User: The target is antibiotic biosynthesis monooxygenase from an unclassified Herbaspirillum: MSSSSASSTSAVVFRVDKFVVPAASLDAFITRLRYVHAILVDLPGSVQRHILSQIGGDGEFNVVTFLEWADIDAMTAAVTHVQKRFAEDGFDPKKMVADLGIRADQGFYQKA

The starting binder is a nanobody: QVQLQESGGGSVQAGGSLRLSCVASGSGSFFLRTDWYRQAPGKQRELVAGILIDGSTDYGDFVKGRFTISRDNAKNTVYLQMDSLKPEDTAVYYCAASNDQWGFTDPAYWGHGTQVTVSS

Structure prediction before any mutation:
């Protein structure tokens, strides 16, 4: 029996980020997201990666990213890896989001 | 909902030490990253130290090994041990927390701050 709680480092983690992206900003933002997901594809513990565009419904978020990680340690290592890559590239993600007018709703989850 | 409460600030002579604490409470108080920021009067808020949920840390360049960030997950508390304090470390110190994985946003949750005053 697992000794882990819902917050333990051994539990599967889902990261779901939702964005309101102005139409003029979509191509630039999706291109950046694809770059990040290309980094993630071979990292330890990356189980699933999806970049989703809204095709209907009444929700305000027109872009959603869905990531599944084997555990929190895998997710955290990937965060560090990507942030180092951004620094090496001279890329400022906060400036990009501000310049493009994007809003974000960010969180991580476990199966209920 | 989520609340961050700092403590441990105060007045100390140059060369002294203080330990700040940040206690998180409320539902949803599980964070990818917790930081200490500081702000002196008339200056911009600046990152002092950060700790990720896996325990990895980073520090502002001015820290130069003088401060140590740590976490006690059982108490939902993040600490900042400040040693070799200098008058220029005088500021309000803020605890902040974030679930932003790619650096897109500033921290979403902030404490009220605790004053640190270092006299020469």
């Amino acid at each position: 029996m697992s000794s882990s709680s819902a917050s333990s480092t051994s539990a599967v983690v889902f990261r779901v980020d939702k964005f309101v992206v102005p139409a003029a900003s979509l191509d630039a933002f999706i291109t950046r997201l694809r770059y990040v997901h290309a980094i993630l594809v071979d990292l330890p513990g990356s189980v699933q990666r999806h970049i989703l565009s809204q095709i209907g419904g009444d929700g305000e978020f027109n872009v959603v990213t869905f990531l599944e990680w084997a555990d929190i340690d895998a997710m955290t290592a990937a965060v560090t890896h990507v942030q180092k890559r951004f620094a090496e590239d001279g890329f400022d993600p906060k400036k990009m989001v501000a310049d493009l007018g994007i809003r974000a709703d960010q969180g991580f989850y476990q199966k209920a | 909902q989520v609340q961050l409460q700092e403590s441990g600030g105060g007045s100390v002579q140059a060369g002294g030490s203080l330990r700040l604490s940040c206690v998180a409470s409320g539902s949803g108080s599980f964070f990818l990253r917790t930081d200490w920021y500081r702000q002196a009067p008339g200056k911009q808020r600046e990152l002092v130290a950060g700790i990720l949920i896996d325990g990895s840390t980073d520090y502002g360049d001015f820290v130069k090994g003088r401060f140590t960030i740590s976490r006690d997950n059982a108490k939902n508390t993040v600490y900042l041990q400040m040693d070799s304090l200098k008058p220029e470390d005088t500021a309000v110190y803020y605890c902040a927390a974030s679930n932003d994985q790619w650096g897109f946003t500033d921290p979403a949750y902030w404490g009220h701050g605790t004053q640190v005053t270092v006299s020469s």

Where does it sit?

Model: Its CDR3 loop places Trp102 and Phe104 against hydrophobic helix residues and hydrogen-bonds to the target's strand residues Arg15, Asp17 and Gln106. CDR1 and CDR2 cover target Ile72, Thr76, Val79 and Phe108. Numbering is sequential along each chain. None of these binders has been made or tested; structures and outcomes alike are predictions.

User: Does p.Ile53Leu with p.Thr105Ser enhance binding?

Model: Yes, predicted binding improves, making this candidate the running best. In CDR2, residue 53 moves from target Thr76 to Ile72 and Phe108, plausibly better partners for a hydrocarbon side chain. In CDR3, Ser105 loses threonine's hydrogen bond to target Gln106. Neither substitution can be credited alone.

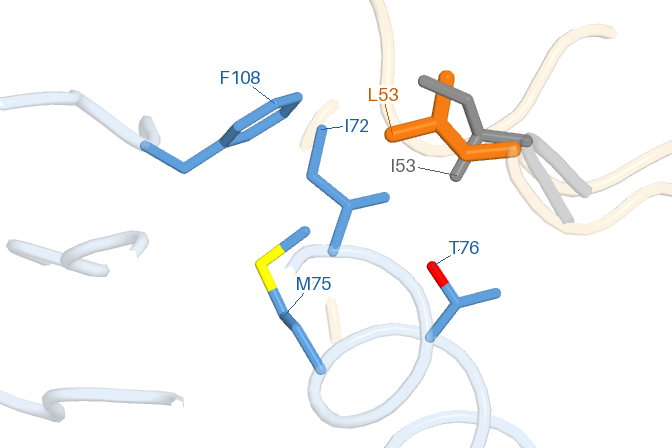
Binder p.Ile53Leu, old side chain gray and new orange, with target Ile72, Thr76 and Phe108 in blue. Throughout, dashed lines are the polar contacts of just the one model drawn; the text goes by what most predictions agree on, which may be fewer bonds.

User: Does p.Leu52Phe with p.Trp102Phe reduce the binder's hold?

Model: Yes, the predicted hold is greatly reduced. CDR2's Leu52 normally meets target Thr76, while Trp102 lies against target Val36, Leu40, Val79 and Val82. A smaller ring may underfill that patch, but the candidate cannot be placed reliably.

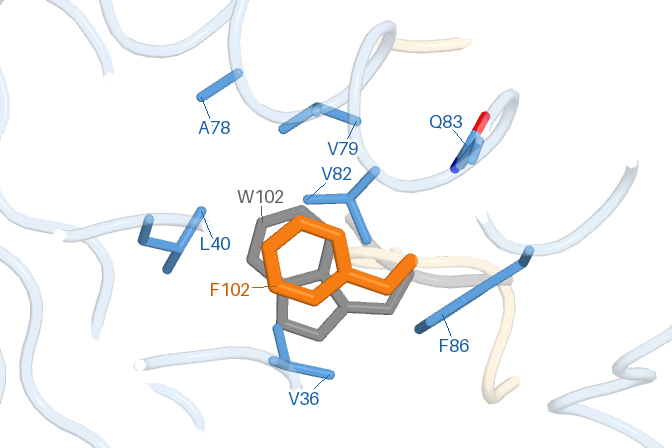
Binder p.Trp102Phe with target Val36, Leu40, Val79 and Val82.

User: Would p.Leu32Ile with p.Asn99Ile bind better or worse than the running best?

Model: Neither; predicted binding is about the same, so neither is kept. CDR1's residue 32 adds target Met75 and Phe108 to Val79, and CDR3's residue 99 adds target Gln106. Binder Gln101, however, loses hydrogen bonds to target Arg15 and Asp17, perhaps offsetting that packing.

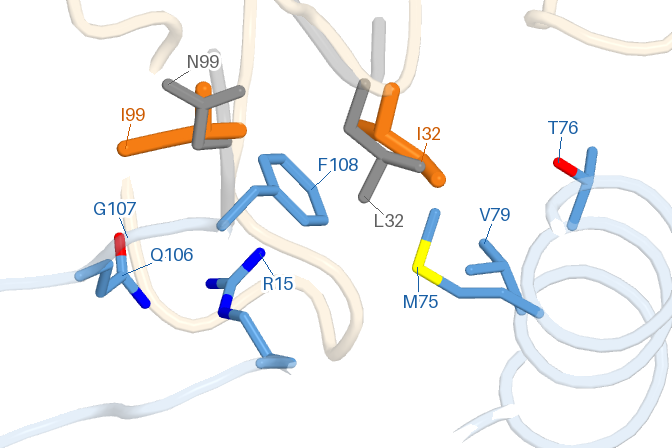
Binder p.Leu32Ile and p.Asn99Ile with target Arg15, Met75, Val79 and Phe108.

User: Sort the combination p.Phe30Met, p.Leu52Thr, p.Asn99Leu and p.Phe104Val: stronger, weaker or no change?

Model: Much weaker, as predicted, with no dependable placement. Valine may be too small to replace Phe104 against target Phe19, Phe29, Pro93, Met96 and Val97, although the other substitutions could disturb packing on target Ile72, Thr76 and Phe108.

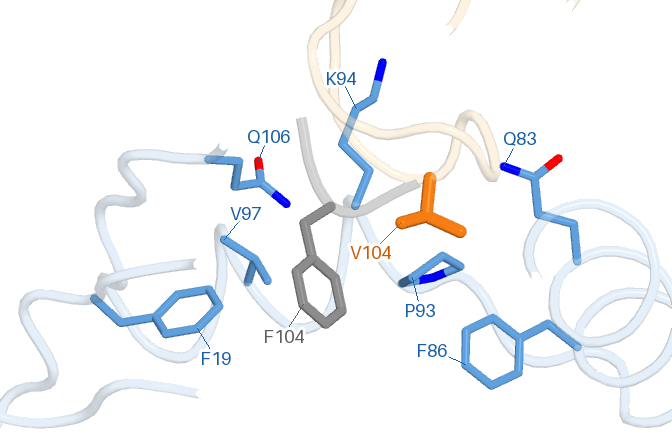
Binder p.Phe104Val, laid onto the earlier pose, with target Phe19, Pro93 and Val97.

User: Does p.Phe30Leu with p.Leu52Phe enhance binding?

Model: No, modelled binding is essentially unaltered, and the running best stands. CDR1's residue 30 keeps target Phe108 but loses Ile72, while residue 52 shifts from target Thr76 to Val79. Tolerance of Phe52 here points toward p.Trp102Phe as the cause of that earlier pair's drop.

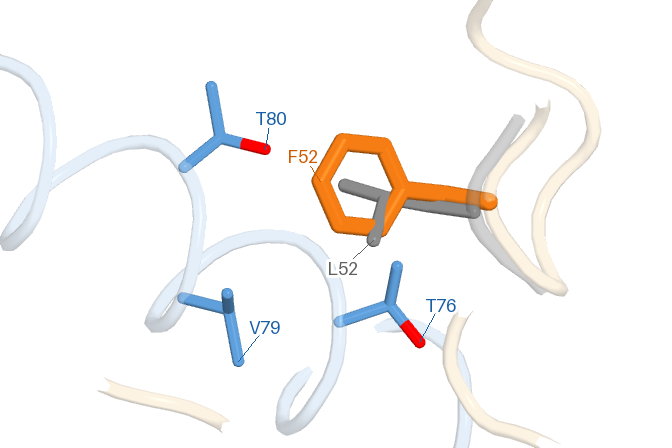
Binder p.Leu52Phe with target Thr76, Val79 and Thr80.

User: Does p.Phe30Leu with p.Asp54Asn loosen the hold?

Model: No, the predicted hold becomes firmer, and both carry forward. Leu30 again keeps only target Phe108, and CDR2's residue 54 stays on target Thr76. Binder Leu32 gains target Thr76, and Trp102 gains target Ala78. Removing a negative charge near target Asp73 may help, though that effect is not isolated.

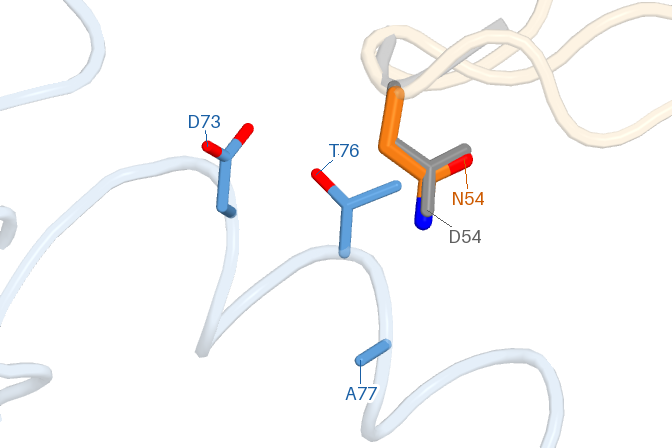
Binder p.Asp54Asn with target Asp73, Thr76 and Ala77.

User: Would p.Arg33Lys with p.Phe104Trp bind better or worse?

Model: About the same in the prediction, so neither is adopted. CDR1's residue 33 has no lasting contact either way. Trp104 retains target Phe19, Phe29, Pro93 and Val97 and adds Phe91, suggesting room for a larger aromatic ring.

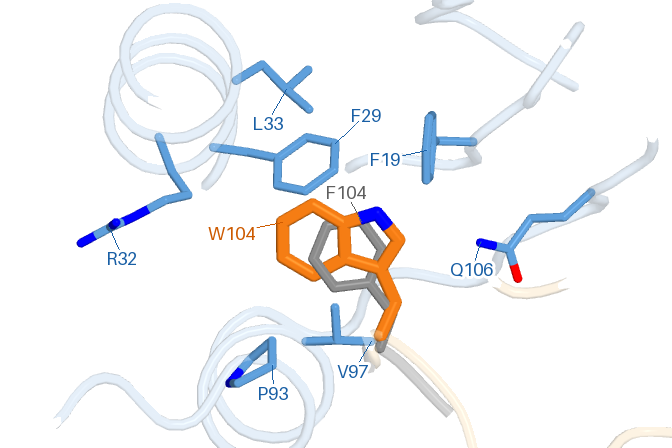
Binder p.Phe104Trp with target Phe19, Phe29, Pro93 and Val97.

User: Which bin fits p.Ser56Phe, p.Asn99Ile, p.Gln101Arg and p.Phe104Ile together: stronger, weaker or unchanged?

Model: Far weaker by computation, with no trustworthy pose. Binder Ser56 has no stable contact to lose, but Asn99 and Gln101 both hydrogen-bond to target Arg15. Arginine at 101 might repel that residue, and isoleucine at 104 removes an aromatic ring; their shares cannot be separated.

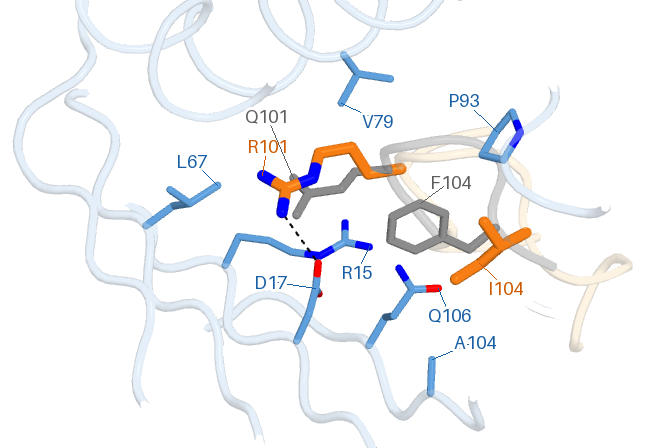
Binder p.Gln101Arg and p.Phe104Ile with target Arg15, Asp17 and Pro93.

User: Does combining p.Leu30His, p.Asn54Thr, p.Ser56Ala and p.Gln101Met enhance binding?

Model: No, predicted binding falls sharply. His30 only grazes target Phe108, Thr54 adds target Asp73, and residue 56 remains unengaged. Met101 gains packing on target Trp69, Ala78 and Val79 but loses glutamine's hydrogen bonds to Arg15 and Asp17. That charged pair may prefer a polar neighbour.

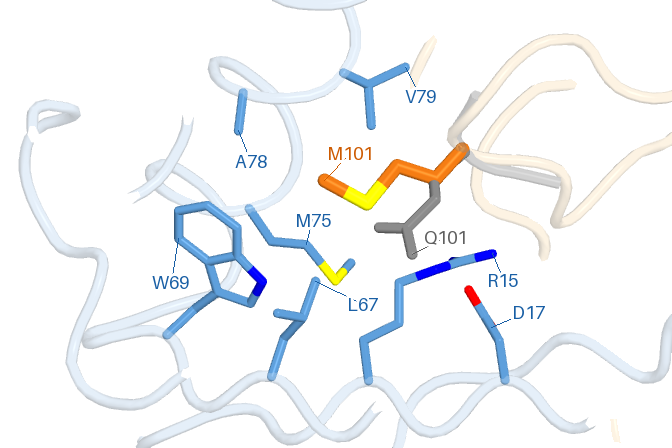
Binder p.Gln101Met with target Arg15, Asp17, Trp69 and Val79.

User: Do p.Leu30Phe, p.Leu53Ile, p.Trp102Met and p.Gly103Phe together reduce the hold?

Model: Yes, the expected hold is far poorer, and the new contacts are uncertain. The first two restore starting residues beside target Phe108. Methionine lacks Trp102's broad face for the target's helices, and phenylalanine may disrupt Gly103's backbone hydrogen bond with target Lys94.

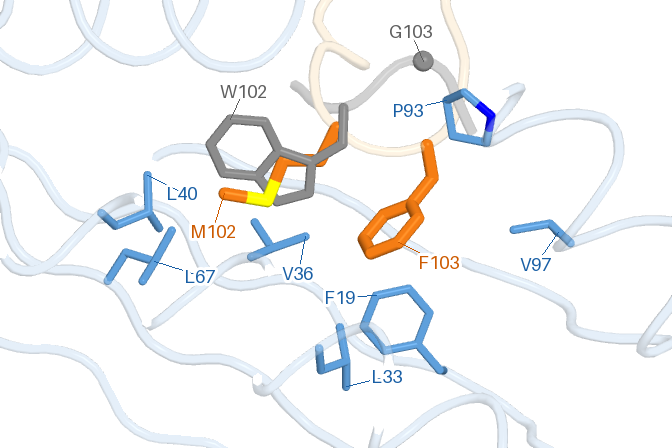
Binder p.Trp102Met and p.Gly103Phe with target Phe19, Val36, Leu40 and Pro93.

User: Would p.Thr57Ala with p.Phe104Trp bind better or worse than the running best?

Model: Neither; computed binding is similar, so the running best stays. CDR2's residue 57 makes no consistent contact before or after. Trp104 adds target Arg32 and Phe91 to phenylalanine's partners, without evident benefit.

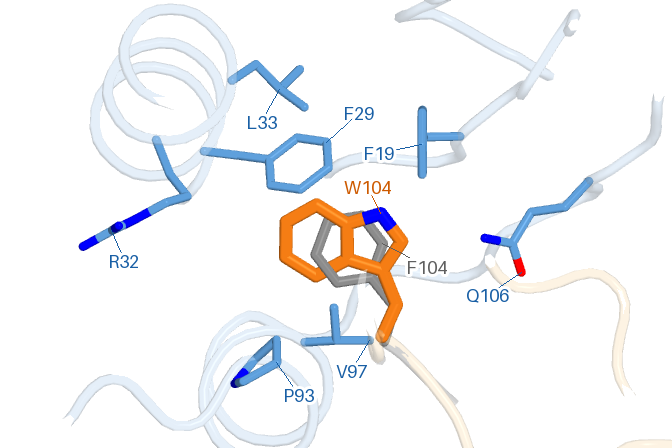
Binder p.Phe104Trp with target Phe19, Phe29, Arg32 and Pro93.

User: Sort p.Leu53Val with p.Asp100Leu: stronger, weaker or no change?

Model: A much weaker binder is predicted. Val53 trades target Phe108 for Thr76. In CDR3, Leu100 cannot reproduce aspartate's hydrogen bond to target Gln106, and Phe104 loses target Phe19. Both polar anchoring and packing seem to suffer.

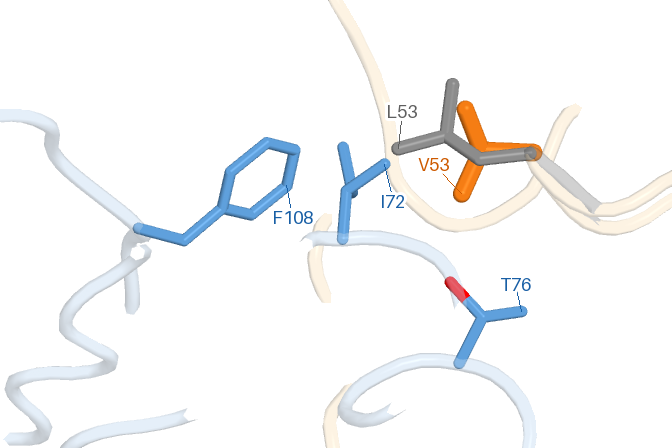
Binder p.Leu53Val with target Ile72, Thr76 and Phe108.

User: Does p.Ser29Trp with p.Asp100Glu enhance binding?

Model: No, it reduces predicted binding. CDR1's residue 29 finds no regular partner in either form. Glu100 keeps the hydrogen bond to target Gln106 but loses the packing against it, so the longer side chain may fit less snugly.

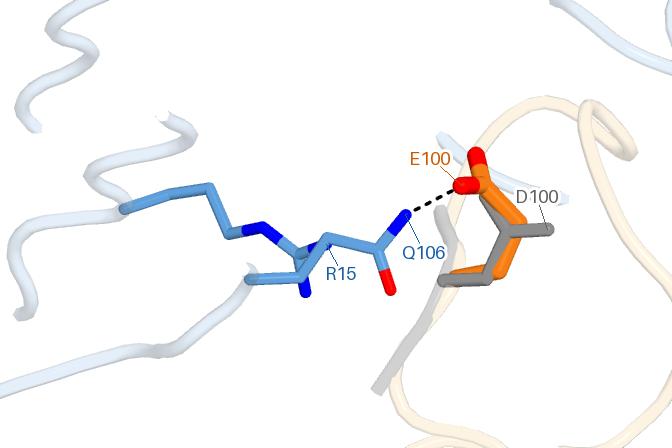
Binder p.Asp100Glu with target Arg15 and Gln106.

User: Do p.Ser29Tyr, p.Leu30Trp, p.Asp100Ile and p.Asp106Gln together weaken the hold?

Model: Yes, the modelled hold drops greatly, and no convincing pose emerges. The substitutions remove the groups behind Asp100's hydrogen bond to target Gln106 and binder Asp106's salt bridge to target Lys94. Added CDR1 bulk might also crowd target Phe108.

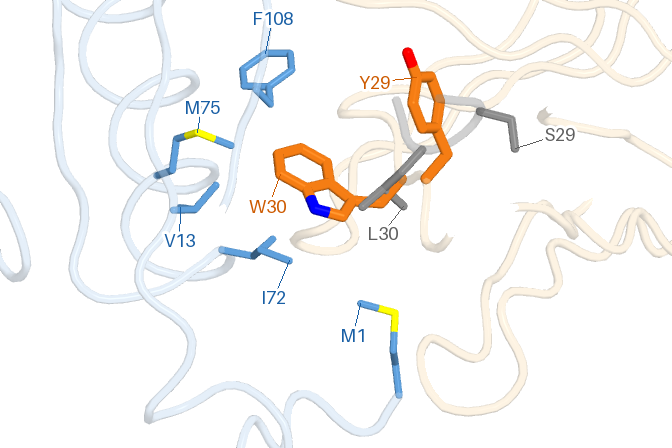
Binder p.Leu30Trp and p.Ser29Tyr with target Val13, Ile72 and Phe108.

User: Would p.Phe31Tyr with p.Gly103Arg bind better or worse?

Model: Worse than the running best, by prediction. CDR1's residue 31 merely brushes target Phe108 either way. Arg103 loses glycine's backbone hydrogen bond with target Lys94, although binder Arg33 gains a bond to target Gln83. Glycine's flexibility or small size may suit this stretch of CDR3.

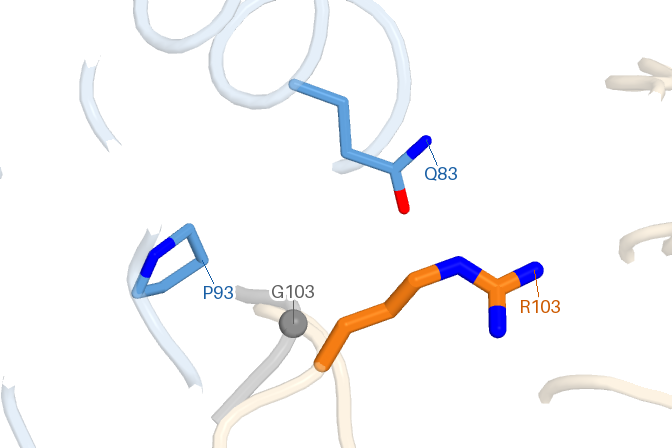
Binder p.Gly103Arg with target Gln83 and Pro93.

User: Classify p.Thr57Ala, p.Asn99Gln, p.Phe104Trp and p.Pro107Lys together: stronger, weaker or unchanged?

Model: Stronger in the prediction, so all four are kept. Gln99 retains target Arg15 and Phe108 and adds Gln106. Trp104 gives up target Val97 but gains Arg32, Leu33, Phe86 and Phe91. Binder Trp102 now hydrogen-bonds to the backbone of target Ala78 and Val79, while Gly103 loses its bond to target Lys94. Binder residues 57 and 107 still lack persistent contacts. Since p.Thr57Ala with p.Phe104Trp is neutral, the gain appears to need p.Asn99Gln, p.Pro107Lys or both, possibly acting with Trp104.

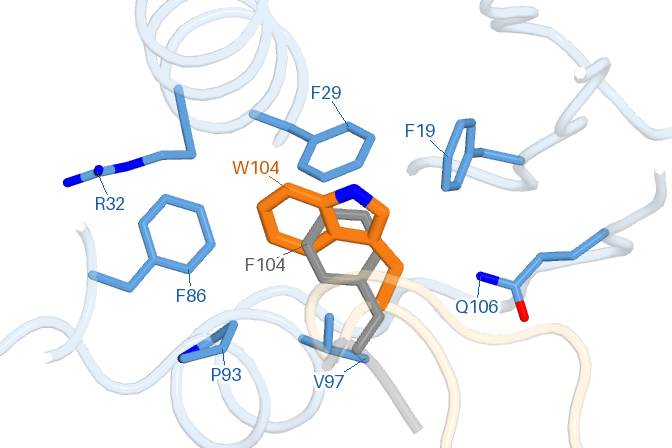
Binder p.Phe104Trp with target Phe19, Phe29, Arg32 and Phe86.

User: Which design is best overall?

Model: That candidate, which has a confidently modelled interface and is predicted to bind far better than the start. It carries p.Phe30Leu, p.Ile53Leu, p.Asp54Asn, p.Thr57Ala, p.Asn99Gln, p.Phe104Trp, p.Thr105Ser and p.Pro107Lys.

Its sequence is: QVQLQESGGGSVQAGGSLRLSCVASGSGSLFLRTDWYRQAPGKQRELVAGILLNGSADYGDFVKGRFTISRDNAKNTVYLQMDSLKPEDTAVYYCAASQDQWGWSDKAYWGHGTQVTVSS

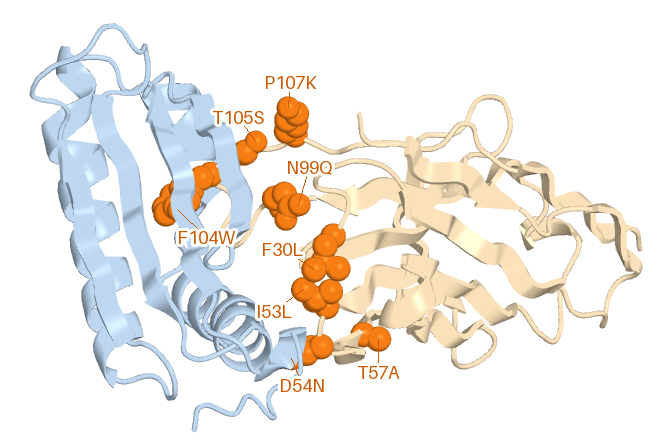
The final complex, target pale blue and binder pale orange, with side chains that differ from the start as orange spheres.

User: What does this target want from a binder?

Model: The predictions favor large aromatics in CDR3: tryptophan at 102 against target Val36, Leu40 and Val82, and phenylalanine or tryptophan at 104 against target Phe19, Phe29 and Pro93. Beside them they favor polar Gln99, Asp100 and Gln101, facing target Arg15 and Gln106. In CDR1 and CDR2, the favored design has leucines at 30, 32, 52 and 53 covering target Ile72, Thr76, Val79 and Phe108, with neutral Asn54 alongside.

They disfavor shrinking binder residues 102 or 104, replacing Asp100 or Gln101, and adding bulk at Gly103, though each warning is inferred from combined substitutions. Extra hydrophobic contact alone does not reliably improve predicted binding, particularly when it costs hydrogen bonds to the target's strands.